Researcher: The target is an mRNA interferase from Actinomycetota: MSALRGEVWLIDFGDPIGREQAGRRPAVVISADALNESRAGVIIVVPTTTRYRGLPSHIELDPASSGLSEISYAKCEDVKSISEERQIARLGLIGQEPLFEIGRVLRLLFDI

The starting design is a 74-residue minibinder: GKEEKEKKFKKALKKMLKALQDEGIDVDEEEFMSMDYEDLIEALAEIMKNNPDLPDYVLKMMMLVMMEADHFMQ

Folding the sequences together gives this model.
């Protein structure tokens, strides 16, 4: 089953390097549906954390709609491409506002 | 090293504060340059909250300064 943009999935990130999040963590799919449905075999995601840091690059996600057990934050600076094989389970869907905010932060981080 | 990174940070912070001043935001350079990292992040977050219409280049500068300040705290 292909992921859709804005969905929250439990992802197996494996062993971390540096400041990367470790192990199985929820992440927001931000890649276009066309890419996600393609034979490329990859999706682009923003991992989440429950640790509040107050950074503008960390977008708050409402637990009820996102399928998360507690308030979580999408760490936009930790955006990455992953193999679709790392997907474990679909958890939910973020709202339009946080998805727009993630996009805006990524645009600023990418200087586009 | 750490001293070089802190010098680069202080230069970026100074440039960002000038950009805020040019946009009419009342920030005192000496006050902000003397803040510890946690206070700086909190103050800049409040400015961003109260001024959502700042130009993208200013918002980017603020975000990068806040991220670097957070990095020094770790």
């Amino acid at each position: 089953m292909s992921a859709l943009r804005g969905e929250v999935w439990l992802i197996d990130f494996g062993d971390p390097i540096g400041r990367e999040q470790a192990g199985r963590r929820p992440a927001v799919v931000i890649s276009a549906d066309a890419l996600n449905e393609s034979r490329a075999g990859v999706i682009i995601v923003v991992p989440t954390t429950t640790r509040y840091r107050g950074l503008p690059s960390h977008i708050e996600l409402d637990p009820a709609s996102s399928g998360l057990s507690e308030i979580s934050y999408a760490k936009c600076e930790d955006v990455k491409s992953i193999s679709e094989e790392r997907q474990i389970a679909r958890l939910g869907l973020i709202g339009q506002e946080p998805l727009f905010e993630i996009g805006r932060v990524l645009r600023l981080l990418f200087d586009i | 090293g750490k001293e070089e990174k802190e010098k680069k940070f202080k230069k970026a912070l100074k440039k960002m504060l000038k950009a805020l001043q040019d946009e009419g935001i009342d920030v005192d350079e000496e006050e902000f340059m003397s803040m510890d990292y946690e206070d700086l992040i909190e103050a800049l977050a409040e400015i961003m909250k109260n001024n959502p219409d700042l130009p993208d280049y200013v918002l980017k500068m603020m975000m990068l300064v806040m991220m670097e300040a957070d990095h020094f705290m770790q």

Where do they meet?

Modeller: All structures and binding effects here are computed, not measured. The site combines target loops, including Arg53 to Ser57, with a target helix bearing Arg104, Val105, Leu108 and Leu109. The binder approaches with helices 3 and 4, and its Met63 spans the target's loop and helix. On either side, binder Asp70 forms a salt bridge with target Arg53, and binder Lys60 forms one with target Asp111. This design is the first baseline.

Researcher: Is the interaction likely to be reinforced by P52V+D70N?

Modeller: No, it is predicted to be undermined, so the baseline stays. In binder helix 4, Asn70 still rests against target Leu55 but loses the salt bridge to Arg53. In the binder loop, Val52 gives up proline's faint contact with target Arg104. Depriving Arg53 of a polar partner may be the cost, though the two mutations are not separated.

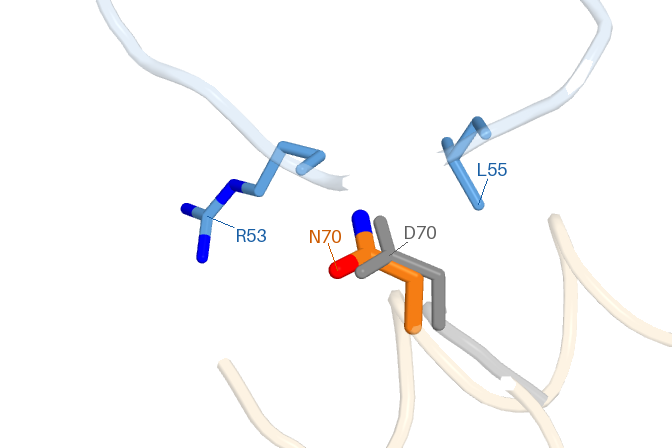
D70N beside target Arg53 and Leu55, with the old side chain gray, the new one orange and target residues blue. Only one of the repeated predictions is pictured each time, with dashes for its possible hydrogen bonds; the text follows the consensus of the predictions, so the two can differ.

Researcher: Will the target be bound less tightly after M67L?

Modeller: No, more tightly in the prediction, and this mutant becomes the baseline. Both side chains lie against target Glu77 from helix 4, so the contacts do not explain the gain. Leucine is less flexible than methionine and may pay less to settle into place.

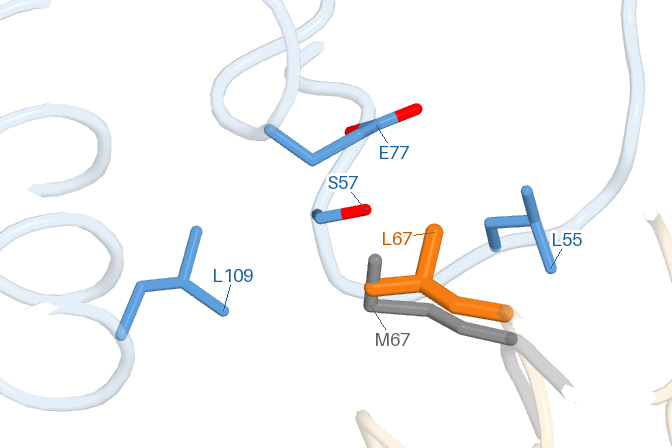
M67L with target Leu55, Ser57, Glu77 and Leu109.

Researcher: Can M48L+L54I be regarded as beneficial for engaging the target?

Modeller: Yes, it is computed to be beneficial, and both mutations carry forward. Binder Leu48 in helix 3 keeps the contact with target Pro56, while loop residue Ile54 now grazes target Arg104. Binder Leu59 gains target Leu108, and binder Met66 takes over target Leu55 from Ile41, although binder Lys60 sits less snugly against Asp111. The benefit may come from this resettling of neighbours.

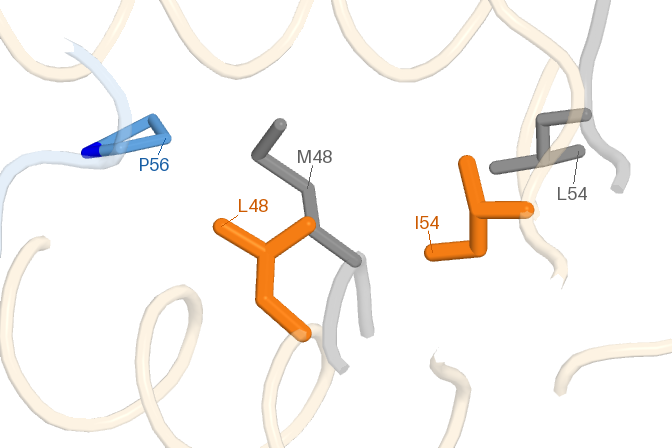
M48L+L54I with target Pro56.

Researcher: Is I41Y+D56Y+L59Y+K60M likely to reinforce the interaction?

Modeller: No, it is predicted to undermine it severely, and the mutant is dropped. In the baseline, binder Asp56 and Lys60 pair with target Arg104 and Asp111, and binder Leu59 meets target Leu108. The mutant cannot be placed reliably, so its contacts are unknown. Removing both charges while adding three bulky tyrosines plausibly spoils the fit.

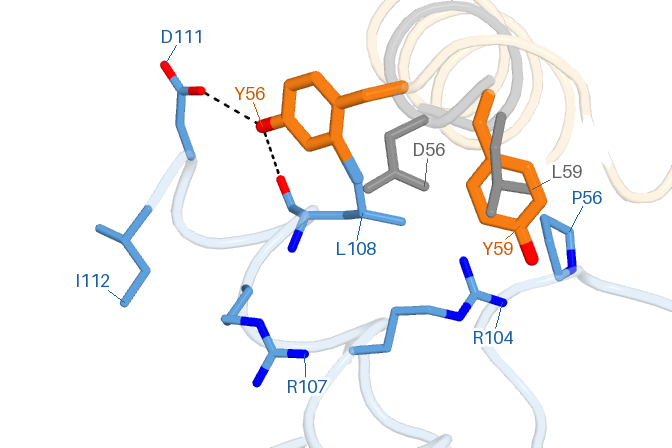
D56Y+L59Y with target Pro56, Arg104, Arg107, Leu108, Asp111 and Ile112.

Researcher: Will the target be held less tightly after D56N+L59I?

Modeller: Yes, far less tightly by prediction, so the baseline stands. In binder helix 4, Asn56 still touches target Leu108 but has no charge to pair with Arg104, and binder Ile59 only skims Leu108. Asparagine is close to aspartate in size, which suggests the charge matters, though looser packing at 59 may contribute.

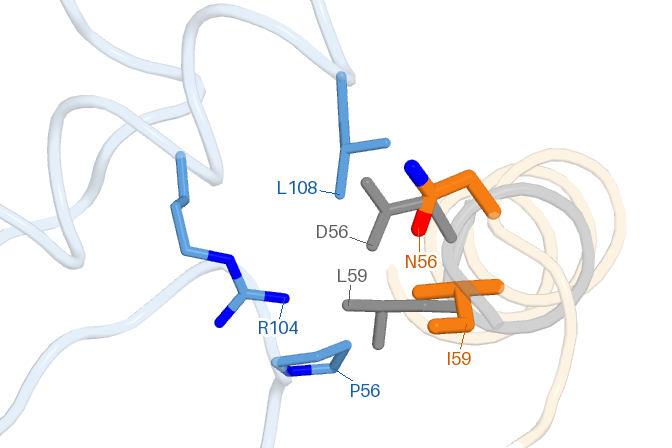
D56N+L59I with target Pro56, Arg104 and Leu108.

Researcher: Can D70W+M73Q be considered beneficial?

Modeller: No, it is modelled as strongly detrimental and is not kept. Binder Trp70 lies against target Arg53, but the salt bridge and the contact with target Leu55 are gone. Further along helix 4, Gln73 loses methionine's light touch on Arg53. Bulk alone seems a poor substitute for a polar bond to this arginine.

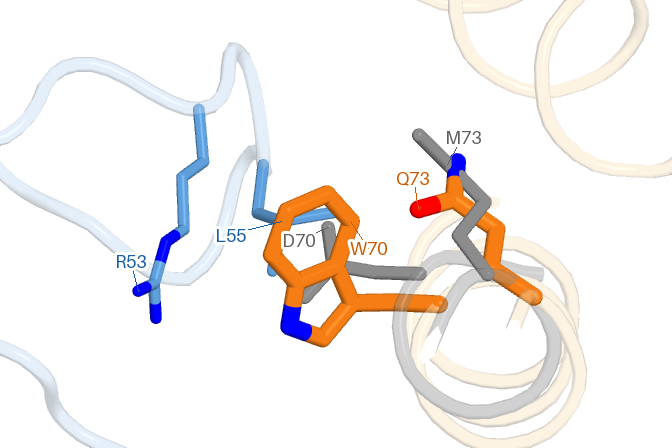
D70W+M73Q with target Arg53 and Leu55.

Researcher: Is the interaction likely to be strengthened by L48F+L59V?

Modeller: No, it is expected to stay about the same, and the baseline is retained. Binder Phe48 covers target Pro56 as leucine does, while the shorter Val59 only brushes target Leu108. Other contacts shift both ways: binder Glu38 gains a salt bridge to target Arg53, and binder Met63 trades target Val105 for Leu108. This tolerance at 59 hints that D56N is the costlier half of D56N+L59I.

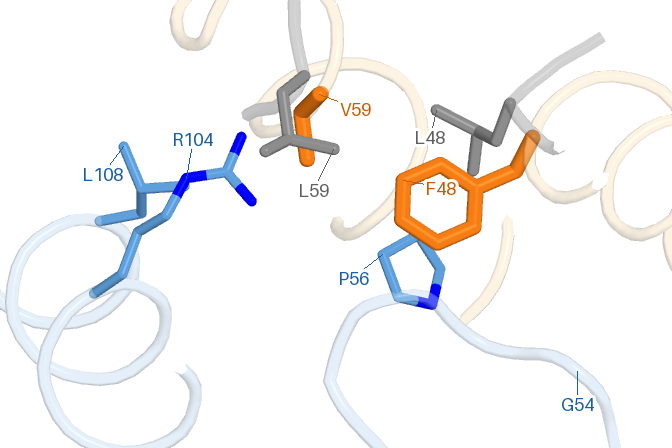
L48F+L59V with target Gly54, Pro56, Arg104 and Leu108.

Researcher: Will binding be looser after L67I?

Modeller: No, predicted binding is about equally tight, so Leu67 stays. Isoleucine meets target Glu77 just as leucine does, and either branched side chain appears to serve. New contacts from binder Leu59 to target Pro56 and binder His71 to target Arg19 bring no evident advantage.

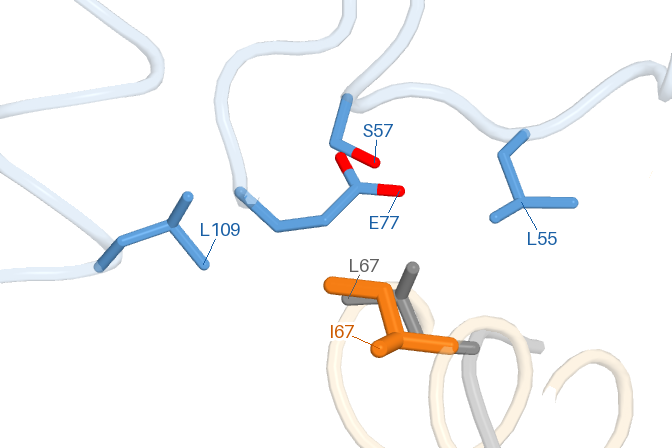
L67I with target Leu55, Ser57, Glu77 and Leu109.

Researcher: Does Y37P+I41A+I54F+E68D count as beneficial for engagement?

Modeller: No, it is predicted to be very detrimental and is discarded. Binder Ala41 loses a light touch on target Arg53 and Leu55, and binder Met66 also leaves Leu55. Binder Phe54 only grazes target Arg104, as before. Positions 37 and 68 make no lasting target contact in either form. These modest changes hardly explain so large a drop, but proline may destabilize helix 3, and aspartate suits helix 4 less well than glutamate.

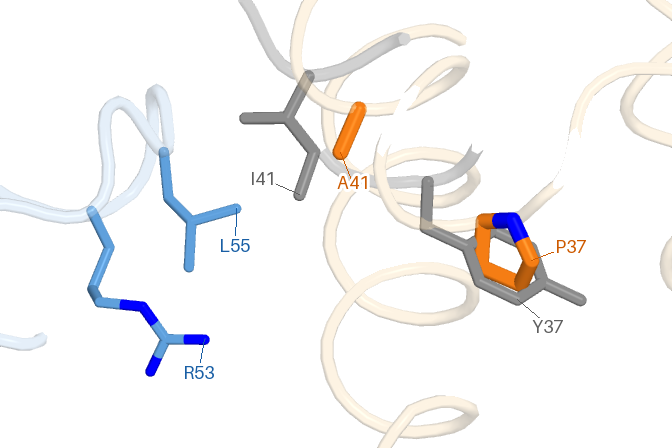
Y37P+I41A with target Arg53 and Leu55.

Researcher: Is I54G likely to reinforce the interaction?

Modeller: No, the modelled interaction weakens, and Ile54 is kept. This binder loop residue has only marginal contact with target Arg104, yet with glycine there, binder Asp56 loses its salt bridge to Arg104 and binder Leu59 comes off target Leu108. The side chain probably braces the start of helix 4, which glycine would leave more mobile.

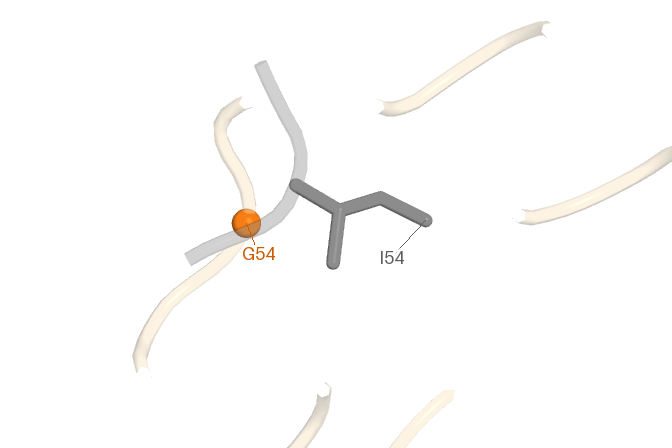
I54G in the binder loop, with no target residue near enough to be drawn.

Researcher: Will the target be bound less tightly after G1S+M66A?

Modeller: No, about as tightly in the prediction, so the baseline is unchanged. Binder residue 1 has no stable target contact either way. In helix 4, Ala66 keeps target Pro56 but loses Leu55. Meanwhile binder Ile41 settles onto target Gly54 and Leu55, and the backbone of binder Ile54 hydrogen-bonds to target Arg104, which may compensate.

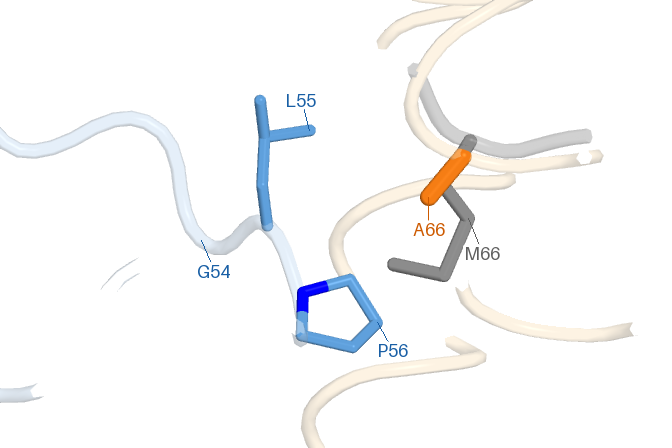
M66A with target Gly54, Leu55 and Pro56.

Researcher: Can I41F+I54S+L67I+M73Q be regarded as beneficial?

Modeller: No, it is computed to be detrimental and is set aside. Binder Phe41 gains target Leu55 as binder Met66 loses it, and Ile67 now only skims target Glu77. Binder Ser54 and Gln73 keep faint contacts with target Arg104 and Arg53 respectively. Since L67I alone is neutral and I54G is harmful, the small serine at 54 is a reasonable but unproven suspect.

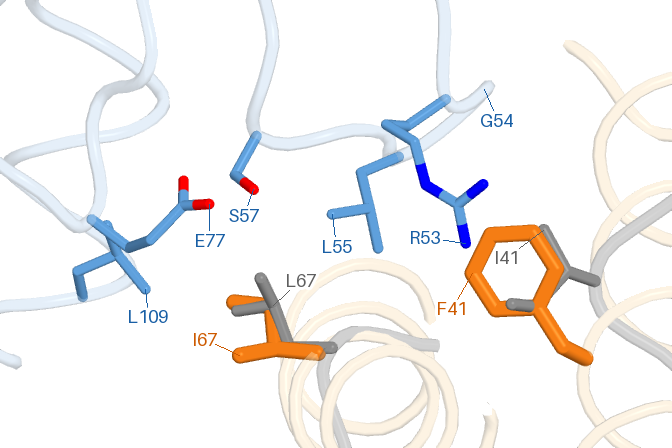
I41F+L67I with target Arg53, Gly54, Leu55, Ser57, Glu77 and Leu109.

Researcher: Is the interaction likely to be reinforced by A45N+L48Y+D56Q+K60H?

Modeller: No, it is predicted to be greatly undermined, and the baseline holds. Binder helix 3 gains hydrogen bonds, from Asn45 to the backbone of target Gly54 and from Tyr48 to target Arg104. However, binder Gln56 and His60 merely rest on target Leu108, without the salt bridges to Arg104 and Asp111. Binder Met63 also slips from target Val105 and Leu109 to Leu108. The new bonds apparently cannot repay those losses.

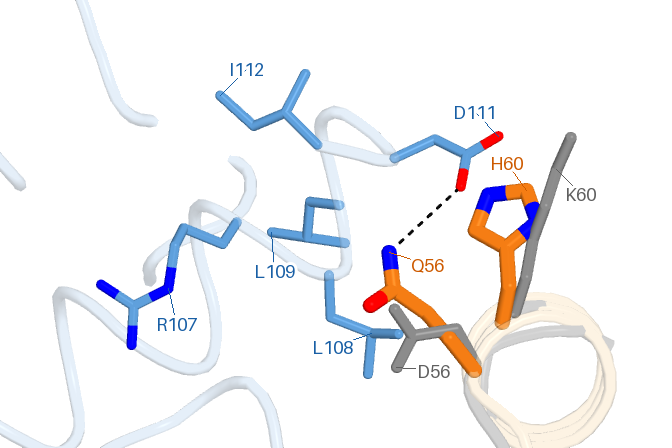
D56Q+K60H, with the old binder laid onto the new pose, beside target Arg107, Leu108, Leu109, Asp111 and Ile112.

Researcher: Will the target be held less tightly after M63I+L64F?

Modeller: No, tighter binding is predicted, making this the new baseline. In the middle of helix 4, Ile63 keeps target Pro56 and Val105, gives up Ser57 and Leu109, and gains Leu108. Binder Phe64 reaches target Leu109, where leucine has no lasting contact. The pair seems to share out this hydrophobic patch more effectively, though neither mutation can be credited alone.

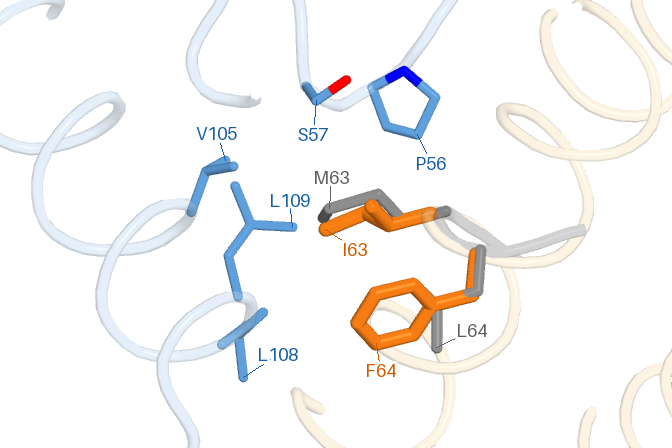
M63I+L64F with target Pro56, Ser57, Val105, Leu108 and Leu109.

Researcher: Can I54L+I63M+F64L+M73S be considered beneficial?

Modeller: No, it is modelled as detrimental and is not carried forward. Binder Met63 returns to target Ser57 and Leu109 but loses Val105, and binder Leu64 falls out of contact. Binder Leu54 lacks the backbone hydrogen bond that Ile54 makes to target Arg104 in this baseline. These reversions probably outweigh the new polar bonds from binder Ser73 and Glu38 to target Arg53.

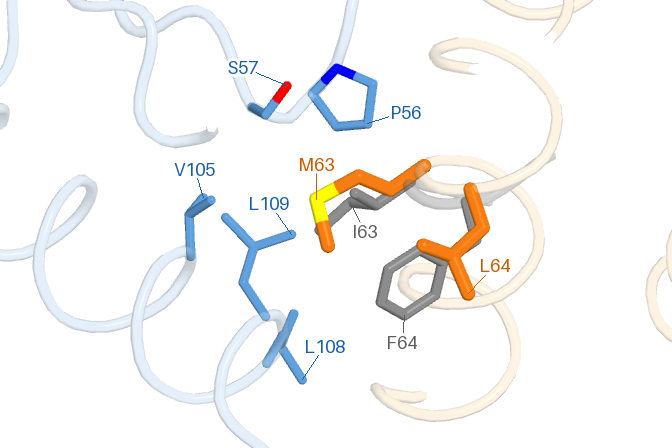
I63M+F64L with target Pro56, Ser57, Val105, Leu108 and Leu109.

Researcher: Is E42Q+M62V+M66S+D70Y likely to reinforce the interaction?

Modeller: Yes, it is predicted to, and all four mutations are kept. In helix 3, where glutamate has no stable target contact, Gln42 hydrogen-bonds to target Tyr52 and the backbone of Arg53. Binder Tyr70 replaces the salt bridge with a hydrogen bond to Arg53 while lying against both Arg53 and Leu55. Binder Val62 still grazes target Pro56, and Ser66 keeps Pro56 but loses Leu55. Unlike asparagine or tryptophan, tyrosine supplies both packing and a polar bond here, which may help, but Gln42 could equally account for the gain.

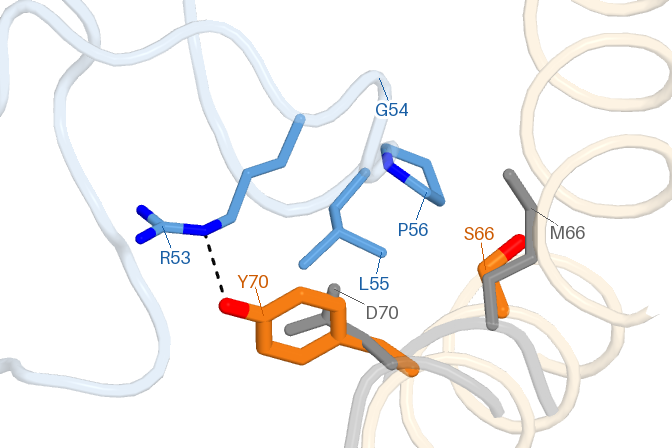
M66S+D70Y with target Arg53, Gly54, Leu55 and Pro56.

Researcher: Which design is best overall?

Modeller: That last mutant, whose predicted binding is far better than the starting design's. It carries E42Q+M48L+L54I+M62V+M63I+L64F+M66S+M67L+D70Y, and its interface is modelled with confidence: GKEEKEKKFKKALKKMLKALQDEGIDVDEEEFMSMDYEDLIQALAEILKNNPDIPDYVLKMVIFVSLEAYHFMQ

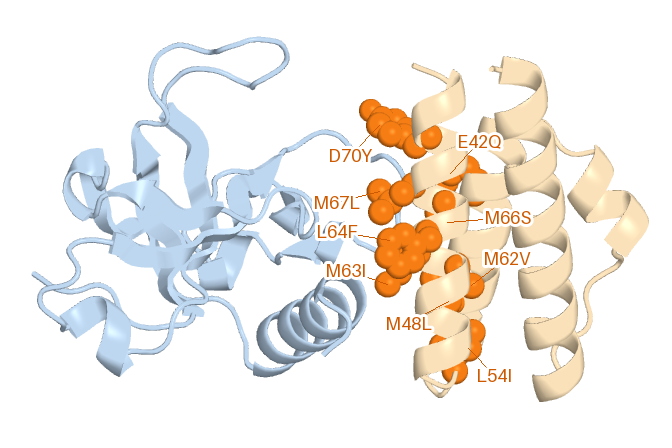
The whole final complex, with the target pale blue, the binder pale orange and side chains that differ from the start as orange spheres.

Researcher: What does this target want from a binder?

Modeller: The predictions favor a hydrophobic centre with polar edges. In the centre, binder Leu48, Leu59, Ile63 and Phe64 cover target Pro56, Val105, Leu108 and Leu109, with leucine or isoleucine at 67 against target Glu77. At one edge, binder Asp56 pairs with target Arg104 and Arg107, binder Lys60 pairs with target Asp111, and binder Ile54 appears to brace the region. At the other, binder Gln42 and Tyr70 hydrogen-bond to the target's Tyr52 and Arg53 loop. Binder position 66 tolerates small side chains.

The predictions argue against neutralizing binder positions 56 and 60, putting glycine at 54, leaving 70 without a polar bond to target Arg53, and probably placing proline in helix 3. Most of these preferences come from combined mutations, so those at 54 and 67 have the most direct support.